# Tuning a nanobody against a beetle DbpA domain

A surface that mixes charged, polar and greasy groups poses a problem of balance: a binder must cover the nonpolar parts while leaving the polar ones with partners. The site here combines glutamates, an arginine and small hydrophobic side chains, spread over helices, a strand and loops. It belongs to a DbpA domain-containing protein from Tenebrionidae, and the sequence may represent just one domain.

Target sequence: MGVADTKRTKLYLRLPERIVEEQQIKELHPAIARVALPRQKSRRWCTVEVDSDEVKAVVKELKSVRVNGKRVFVKVLKKEAKEADLTSLREQQ

Starting nanobody (VHH): QVQLQESGGGLVQAGGSLRLSCAASGNISDFLIVGWYRQAPGKERELVASIWSSGSTNYADSVKGRFTISRDNAKNTVYLQMNSLKPEDTAVYYCAAAKTPDLSGGRIRPGDYDYWGQGTQVTVSS

Backbone model:
Amino acid sequence: MGVADTKRTKLYLRLPERIVEEQQIKELHPAIARVALPRQKSRRWCTVEVDSDEVKAVVKELKSVRVNGKRVFVKVLKKEAKEADLTSLREQQ
Amino acid sequence: QVQLQESGGGLVQAGGSLRLSCAASGNISDFLIVGWYRQAPGKERELVASIWSSGSTNYADSVKGRFTISRDNAKNTVYLQMNSLKPEDTAVYYCAAAKTPDLSGGRIRPGDYDYWGQGTQVTVSS
């Protein structure tokens, strides 16, 4: 931790079911930190942070998780495109 | 087809230790979750400990501080180190593994594991 610039990476997640609370997302993978939920109660997406050196493992392992028999959608977000990425991903969903 | 083979069970006096091994015929790193369960006569099979491919672990409250789950990918094996054993730890211990578990509601059901071992008996005498 200290002054080292350990980078965090944001991931966009979309589930095939409504997201009730942050704990539901944290249980999808132990490396997930800092869940950010939209305020809409009907939400099925969120963003999370993971340590950047864990991103490949987390993305790979989330592909193995099912929720209600269906896949979880995962996308790595780049800093400079965060808002545009979220808007575009919602429209694709 | 993957096979899971438990070993290391046996008879031990209370306060003693045992180390269980779960060897896989396939690549253990292909599984998202490997867990140890136990079943005493007349009781339901219960989770003892689990380890995720990330290395994160979970433990039943009754074994926290006494049992440690670990994984050795090079040996294709998951271990359960059992210390300070008590007579109530007496059970058949089963290894289970899942590649694509369903986490609806944030938990894995026994039916969501792809493979189960045959079990190894642990008997703790007073």

All structures and outcomes below were predicted computationally, and none was tested experimentally. Numbering is sequential along each chain, with no antibody scheme applied.

At the start, the binder's CDR1 residue Leu32 lay against target Glu61. In CDR2, Trp52 covered target Leu28, His29 and Pro30, while Ser53 and Ser54 hydrogen-bonded to Glu61. CDR3 ran along target Ser64 to Gly69. Every swap was made in the binder, and each mutant was compared with the baseline, the best design up to that point.

## p.Asp112Ser

Predicted affinity rose sharply, and this mutant became the baseline. Neither side chain at this CDR3 position made lasting contact with the target. Binder Leu103, however, gained a backbone hydrogen bond with target Asn68 and traded contact with Val65 for Glu27. The effect was presumably indirect, perhaps through loop shape or the removal of negative charge near a glutamate-rich site.

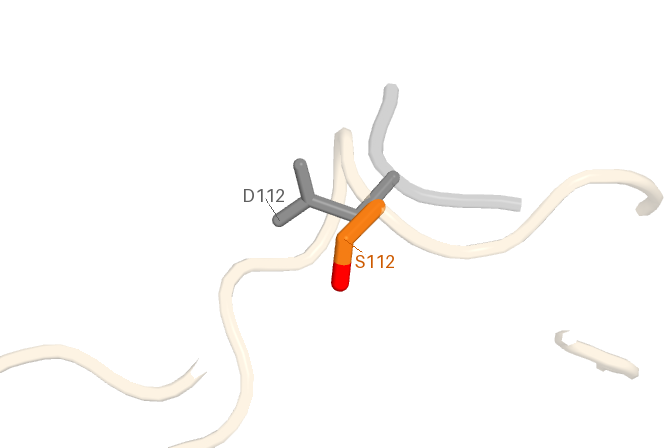
Close-up of p.Asp112Ser, with the old side chain gray and the new one orange; target residues, blue in other close-ups, are too distant to appear. Throughout, dashed lines are the polar contacts of just the one model drawn; the description keeps to bonds found in a majority of the models.

## p.Asp102Val + p.Gly111Ser

Predicted binding was greatly reduced. Binder Asp102 had hydrogen-bonded to the backbone of target Asn68 and Gly69, which a valine side chain cannot do, while Gly111 had no regular target partner. The mutant could not be placed reliably on the target, so the cause remained uncertain.

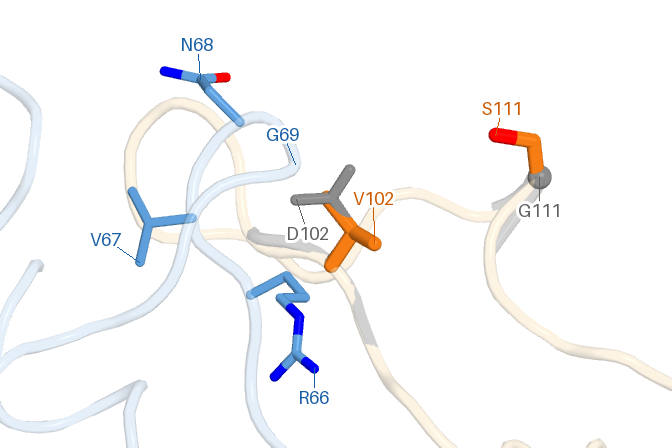
The p.Asp102Val + p.Gly111Ser swaps beside target Arg66 to Gly69.

## p.Ser56Asn + p.Thr100Ser + p.Asp102Glu

This mutant was predicted to bind far worse. Binder Asn56 added a hydrogen bond to target Glu54, Ser100 bonded to target Ser64 and Arg66, and Glu102 kept the aspartate's contacts. Binder Leu103 and Ser104, though, lost their hydrogen bonds with target Asn68. The new polar contacts may not have compensated for a disturbed CDR3.

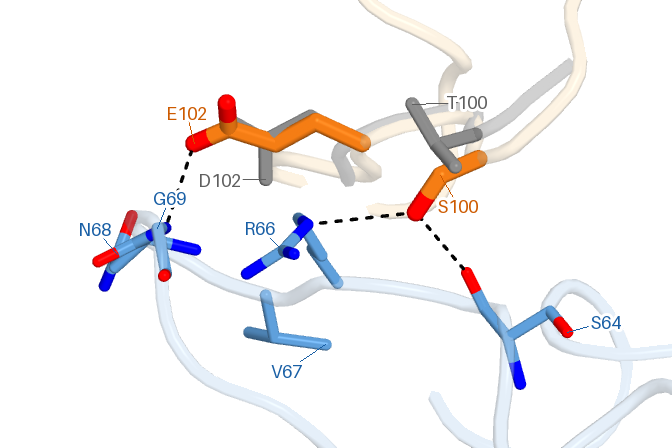
The p.Thr100Ser and p.Asp102Glu swaps with target Ser64 and Arg66 to Gly69.

## p.Pro101Leu + p.Asp102Asn + p.Tyr113Trp

Predicted affinity increased, and all three swaps entered the baseline. Binder Pro101 had paired with the backbone of target Arg66; Leu101 paired with Ser64 as well, plausibly because leucine has the backbone NH that proline lacks. Asn102 preserved the bonds to target Asn68 and Gly69 without a charge, and position 113 stayed clear of the target. No swap could be credited individually.

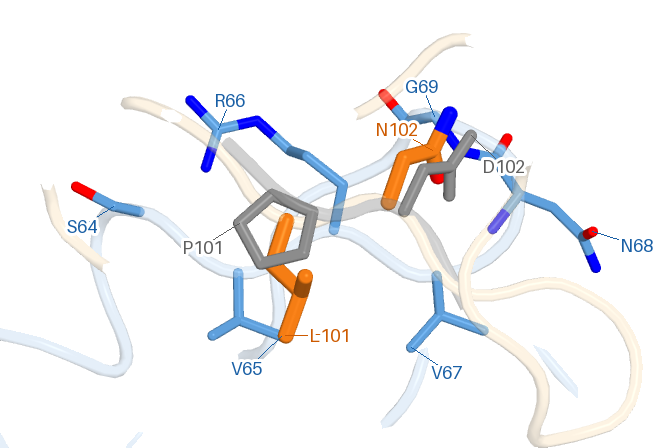
The p.Pro101Leu and p.Asp102Asn swaps along target Ser64 to Gly69.

## p.Leu32Asn + p.Trp52Met

Predicted affinity fell steeply. Binder Asn32 kept the leucine's neighbors and added a hydrogen bond to the backbone of target Glu61. Met52 still touched target His29, Pro30 and Glu61 but, unlike the tryptophan, missed Val65. Both swaps reduced nonpolar surface, a possible reason for the loss.

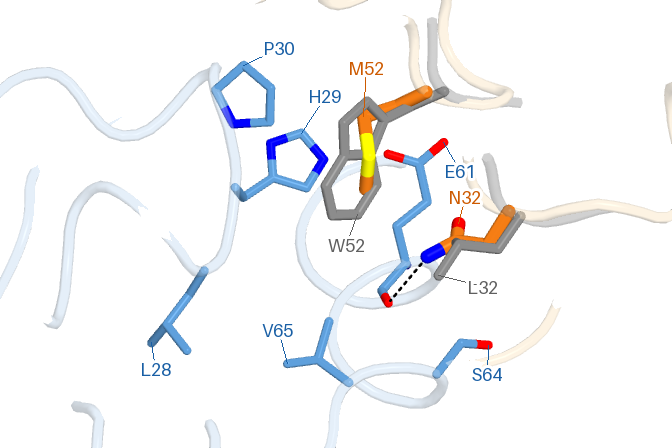
The p.Leu32Asn + p.Trp52Met swaps with target Leu28 to Pro30, Glu61, Ser64 and Val65.

## p.Leu32Tyr + p.Asn102Tyr

The mutant was predicted to bind much worse, and its position on the target was too uncertain to interpret. Binder Leu32 had rested against target Glu61 and Ser64, and Asn102 against Arg66. An aromatic ring may have been too bulky at either spot.

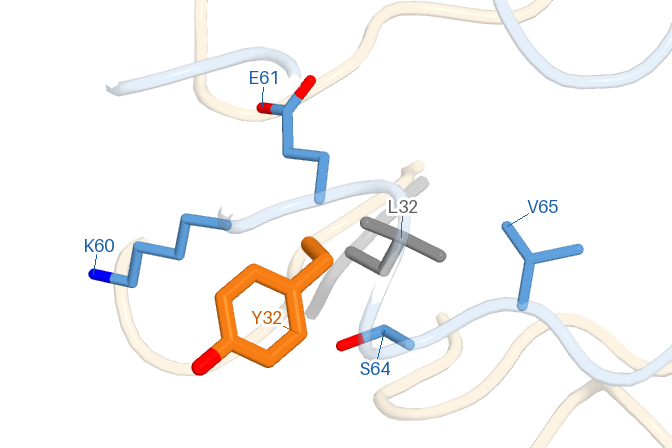
The p.Leu32Tyr swap near target Lys60, Glu61, Ser64 and Val65.

## p.Ser54Thr + p.Ser56Val + p.Leu101Val

Predicted affinity decreased substantially. Binder Thr54 kept the serine's bonds to target Glu61 and also touched Ala57, Val56 stayed on target Pro30, and Val101 retained its backbone pairing. These contacts did not explain the result. All three new residues branch at the beta carbon, which might have strained the loops.

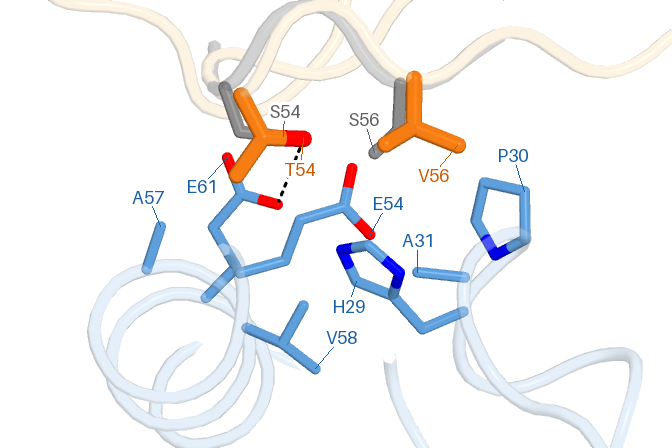
The p.Ser54Thr and p.Ser56Val swaps near target Pro30, Glu54, Ala57 and Glu61.

## p.Ser53Arg + p.Ser54Val + p.Leu103Tyr

Predicted binding was strongly reduced. Binder Ser53 had hydrogen-bonded to target Glu61, whereas Arg53 only grazed it despite their opposite charges. Val54 kept its backbone bond to Glu61 but lost the side-chain one. Tyr103 extended the leucine's contacts to target Glu27 and Val65, which apparently did not offset the loosened hold on Glu61.

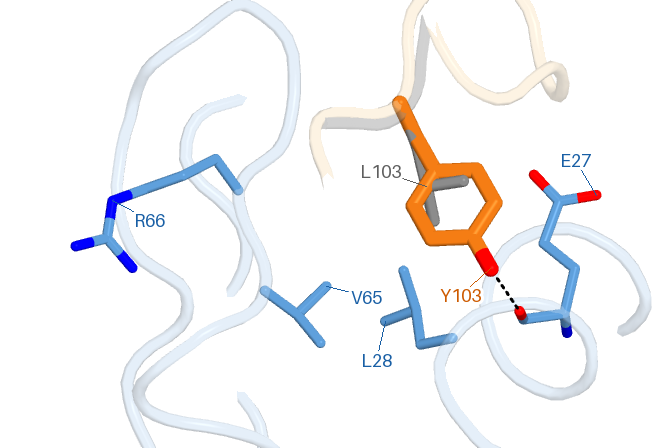
The p.Leu103Tyr swap among target Glu27, Leu28, Val65 and Arg66.

## p.Asn102Gln

Predicted binding was essentially unchanged, and the baseline kept asparagine. The longer amide remained against target Arg66 but lost the hydrogen bonds to the Asn68 and Gly69 backbone. This single swap suggested that those bonds were not essential.

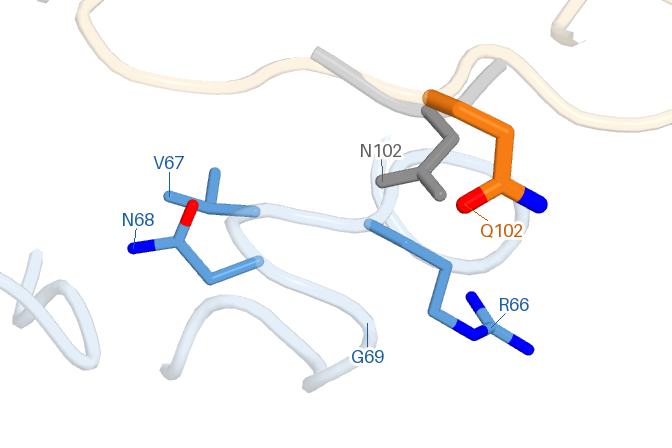
The p.Asn102Gln swap beside target Arg66 to Gly69.

## p.Thr100Phe + p.Asn102Thr + p.Ile108Arg

Predicted affinity fell by a wide margin. Binder Phe100 added contact with target Ser64, but Thr102 lost the asparagine's hydrogen bonds and only brushed Arg66. Position 108 had no persistent target contact in either form. Since glutamine had shed the same bonds harmlessly, poor fit was a likelier cause, and binder Trp52 did lose contact with target Val65.

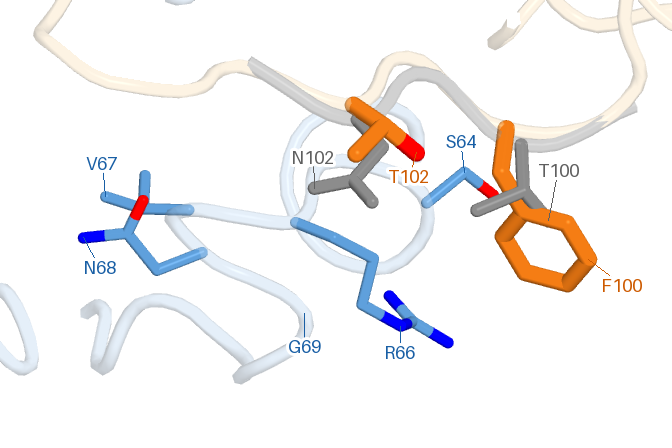
The p.Thr100Phe and p.Asn102Thr swaps with target Ser64 and Arg66 to Gly69.

## p.Thr100Ile + p.Ser104Ile

Predicted binding was improved, and both swaps joined the baseline. Binder Ile100 lay against target Ser64 as well as Arg66, whose aliphatic stem can suit a nonpolar neighbor. Ile104 gave up the serine's hydrogen bond to target Asn68, but binder Gly105 bonded there through its backbone, and binder Arg107 formed a salt bridge with target Glu21. The gain may have come from CDR3 settling differently.

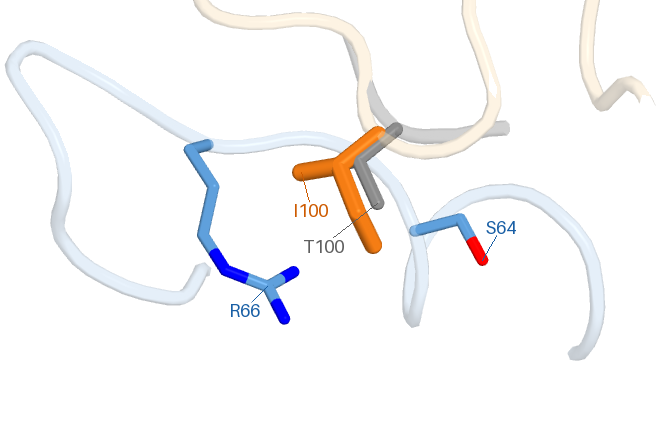
The p.Thr100Ile swap beside target Ser64 and Arg66.

## p.Leu32Arg + p.Leu101Val

Predicted affinity decreased. Binder Arg32 added a hydrogen bond to target Ser64 but brought its positive charge close to target Lys60. Val101 kept the backbone pairing and touched target Val65, while binder Asn102 and Gly105 lost their bonds to Asn68. Charge repulsion or a shifted CDR3 could have been responsible.

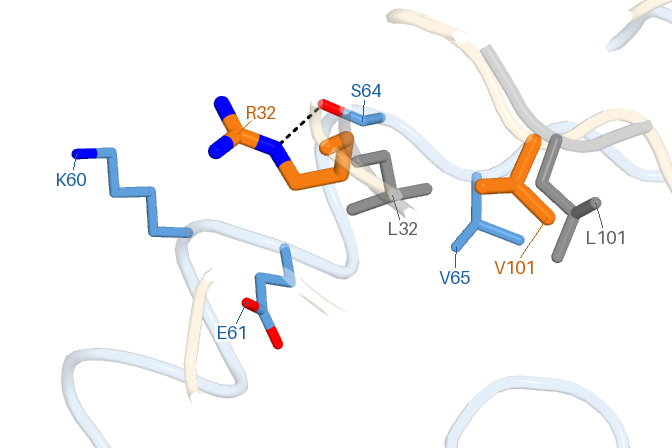
The p.Leu32Arg + p.Leu101Val swaps near target Lys60, Glu61, Ser64 and Val65.

## p.Leu32Arg + p.Ile100His + p.Asn102Thr

This combination was predicted to bind far worse. Binder Arg32 lost the leucine's contact with target Glu61, and His100 gained a hydrogen bond to Arg66 but left Ser64. Thr102 touched target Arg66 and Asn68 without the asparagine's hydrogen bonds. Replacing two aliphatic side chains with polar ones may have weakened the packing.

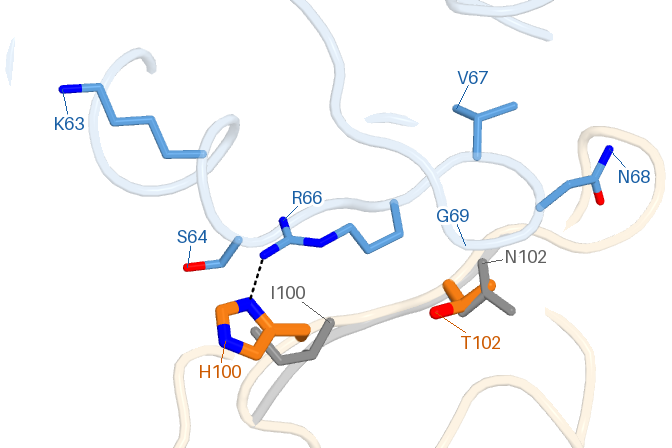
The p.Ile100His and p.Asn102Thr swaps with target Lys63, Ser64 and Arg66 to Gly69.

## p.Ile100Val

Predicted affinity held about level, and isoleucine stayed in the baseline. The shorter valine still met target Arg66 but no longer reached Ser64, suggesting that this second contact contributed little.

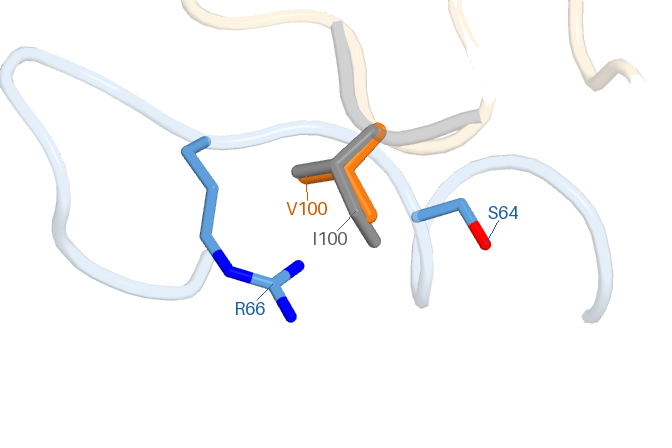
The p.Ile100Val swap beside target Ser64 and Arg66.

## p.Lys99Val + p.Leu103Lys + p.Ile104Asn

Predicted affinity fell sharply. Binder positions 99 and 104 made only glancing contact before and after. Lys103 retained the backbone pairing and hydrogen-bonded to the backbone of target Glu27, but lost the leucine's contact with Leu28. Giving up that hydrophobic contact was a plausible cause, though it was not tested alone.

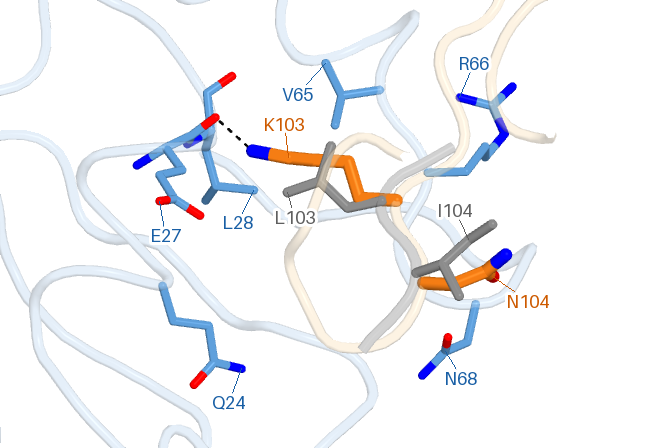
The p.Leu103Lys and p.Ile104Asn swaps near target Glu27, Leu28, Val65, Arg66 and Asn68.

## p.Ser54Ala

Predicted binding was about the same, so the baseline kept serine. Binder Ala54 lost the side-chain hydrogen bond to target Glu61 but retained the backbone one. The hydroxyl therefore appeared dispensable.

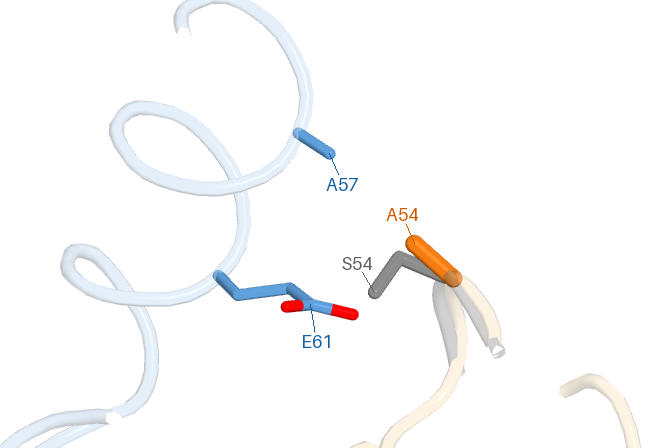
The p.Ser54Ala swap beside target Ala57 and Glu61.

## The final design and what the predictions favor

The best design carried p.Thr100Ile + p.Pro101Leu + p.Asp102Asn + p.Ser104Ile + p.Asp112Ser + p.Tyr113Trp, all in CDR3. It was predicted to bind far better than the starting nanobody, with a confidently modelled interface.

Final sequence: QVQLQESGGGLVQAGGSLRLSCAASGNISDFLIVGWYRQAPGKERELVASIWSSGSTNYADSVKGRFTISRDNAKNTVYLQMNSLKPEDTAVYYCAAAKILNLIGGRIRPGSWDYWGQGTQVTVSS

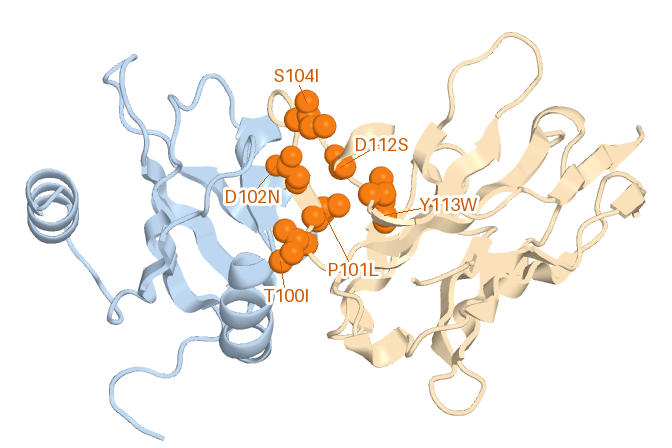
The whole final complex, with the target pale blue, the binder pale orange and the changed side chains as orange spheres.

The predictions favored a CDR3 whose backbone paired with target Ser64, Arg66 and Asn68 through binder Leu101 and Leu103. Around that pairing, they favored isoleucine or valine at binder position 100, an amide at 102, leucine at 103 against target Leu28, and Arg107 within reach of target Glu21. Serine was preferred to aspartate at 112, away from the interface.

In the other loops, the favored design kept binder Leu32 against target Glu61 and Ser64, and Trp52 across target His29, Pro30 and Val65. Target Glu61 was best served by small residues: serine at binder position 53, and serine or alanine at 54.

The predictions disfavored mutants with polar or aromatic replacements for Leu32 or Leu103, a smaller residue at 52, or beta-branched residues at 54, 101 or 102. These swaps always came with others, so each warning is tentative. More broadly, they argued against trading nonpolar packing or backbone pairing for an extra side-chain hydrogen bond.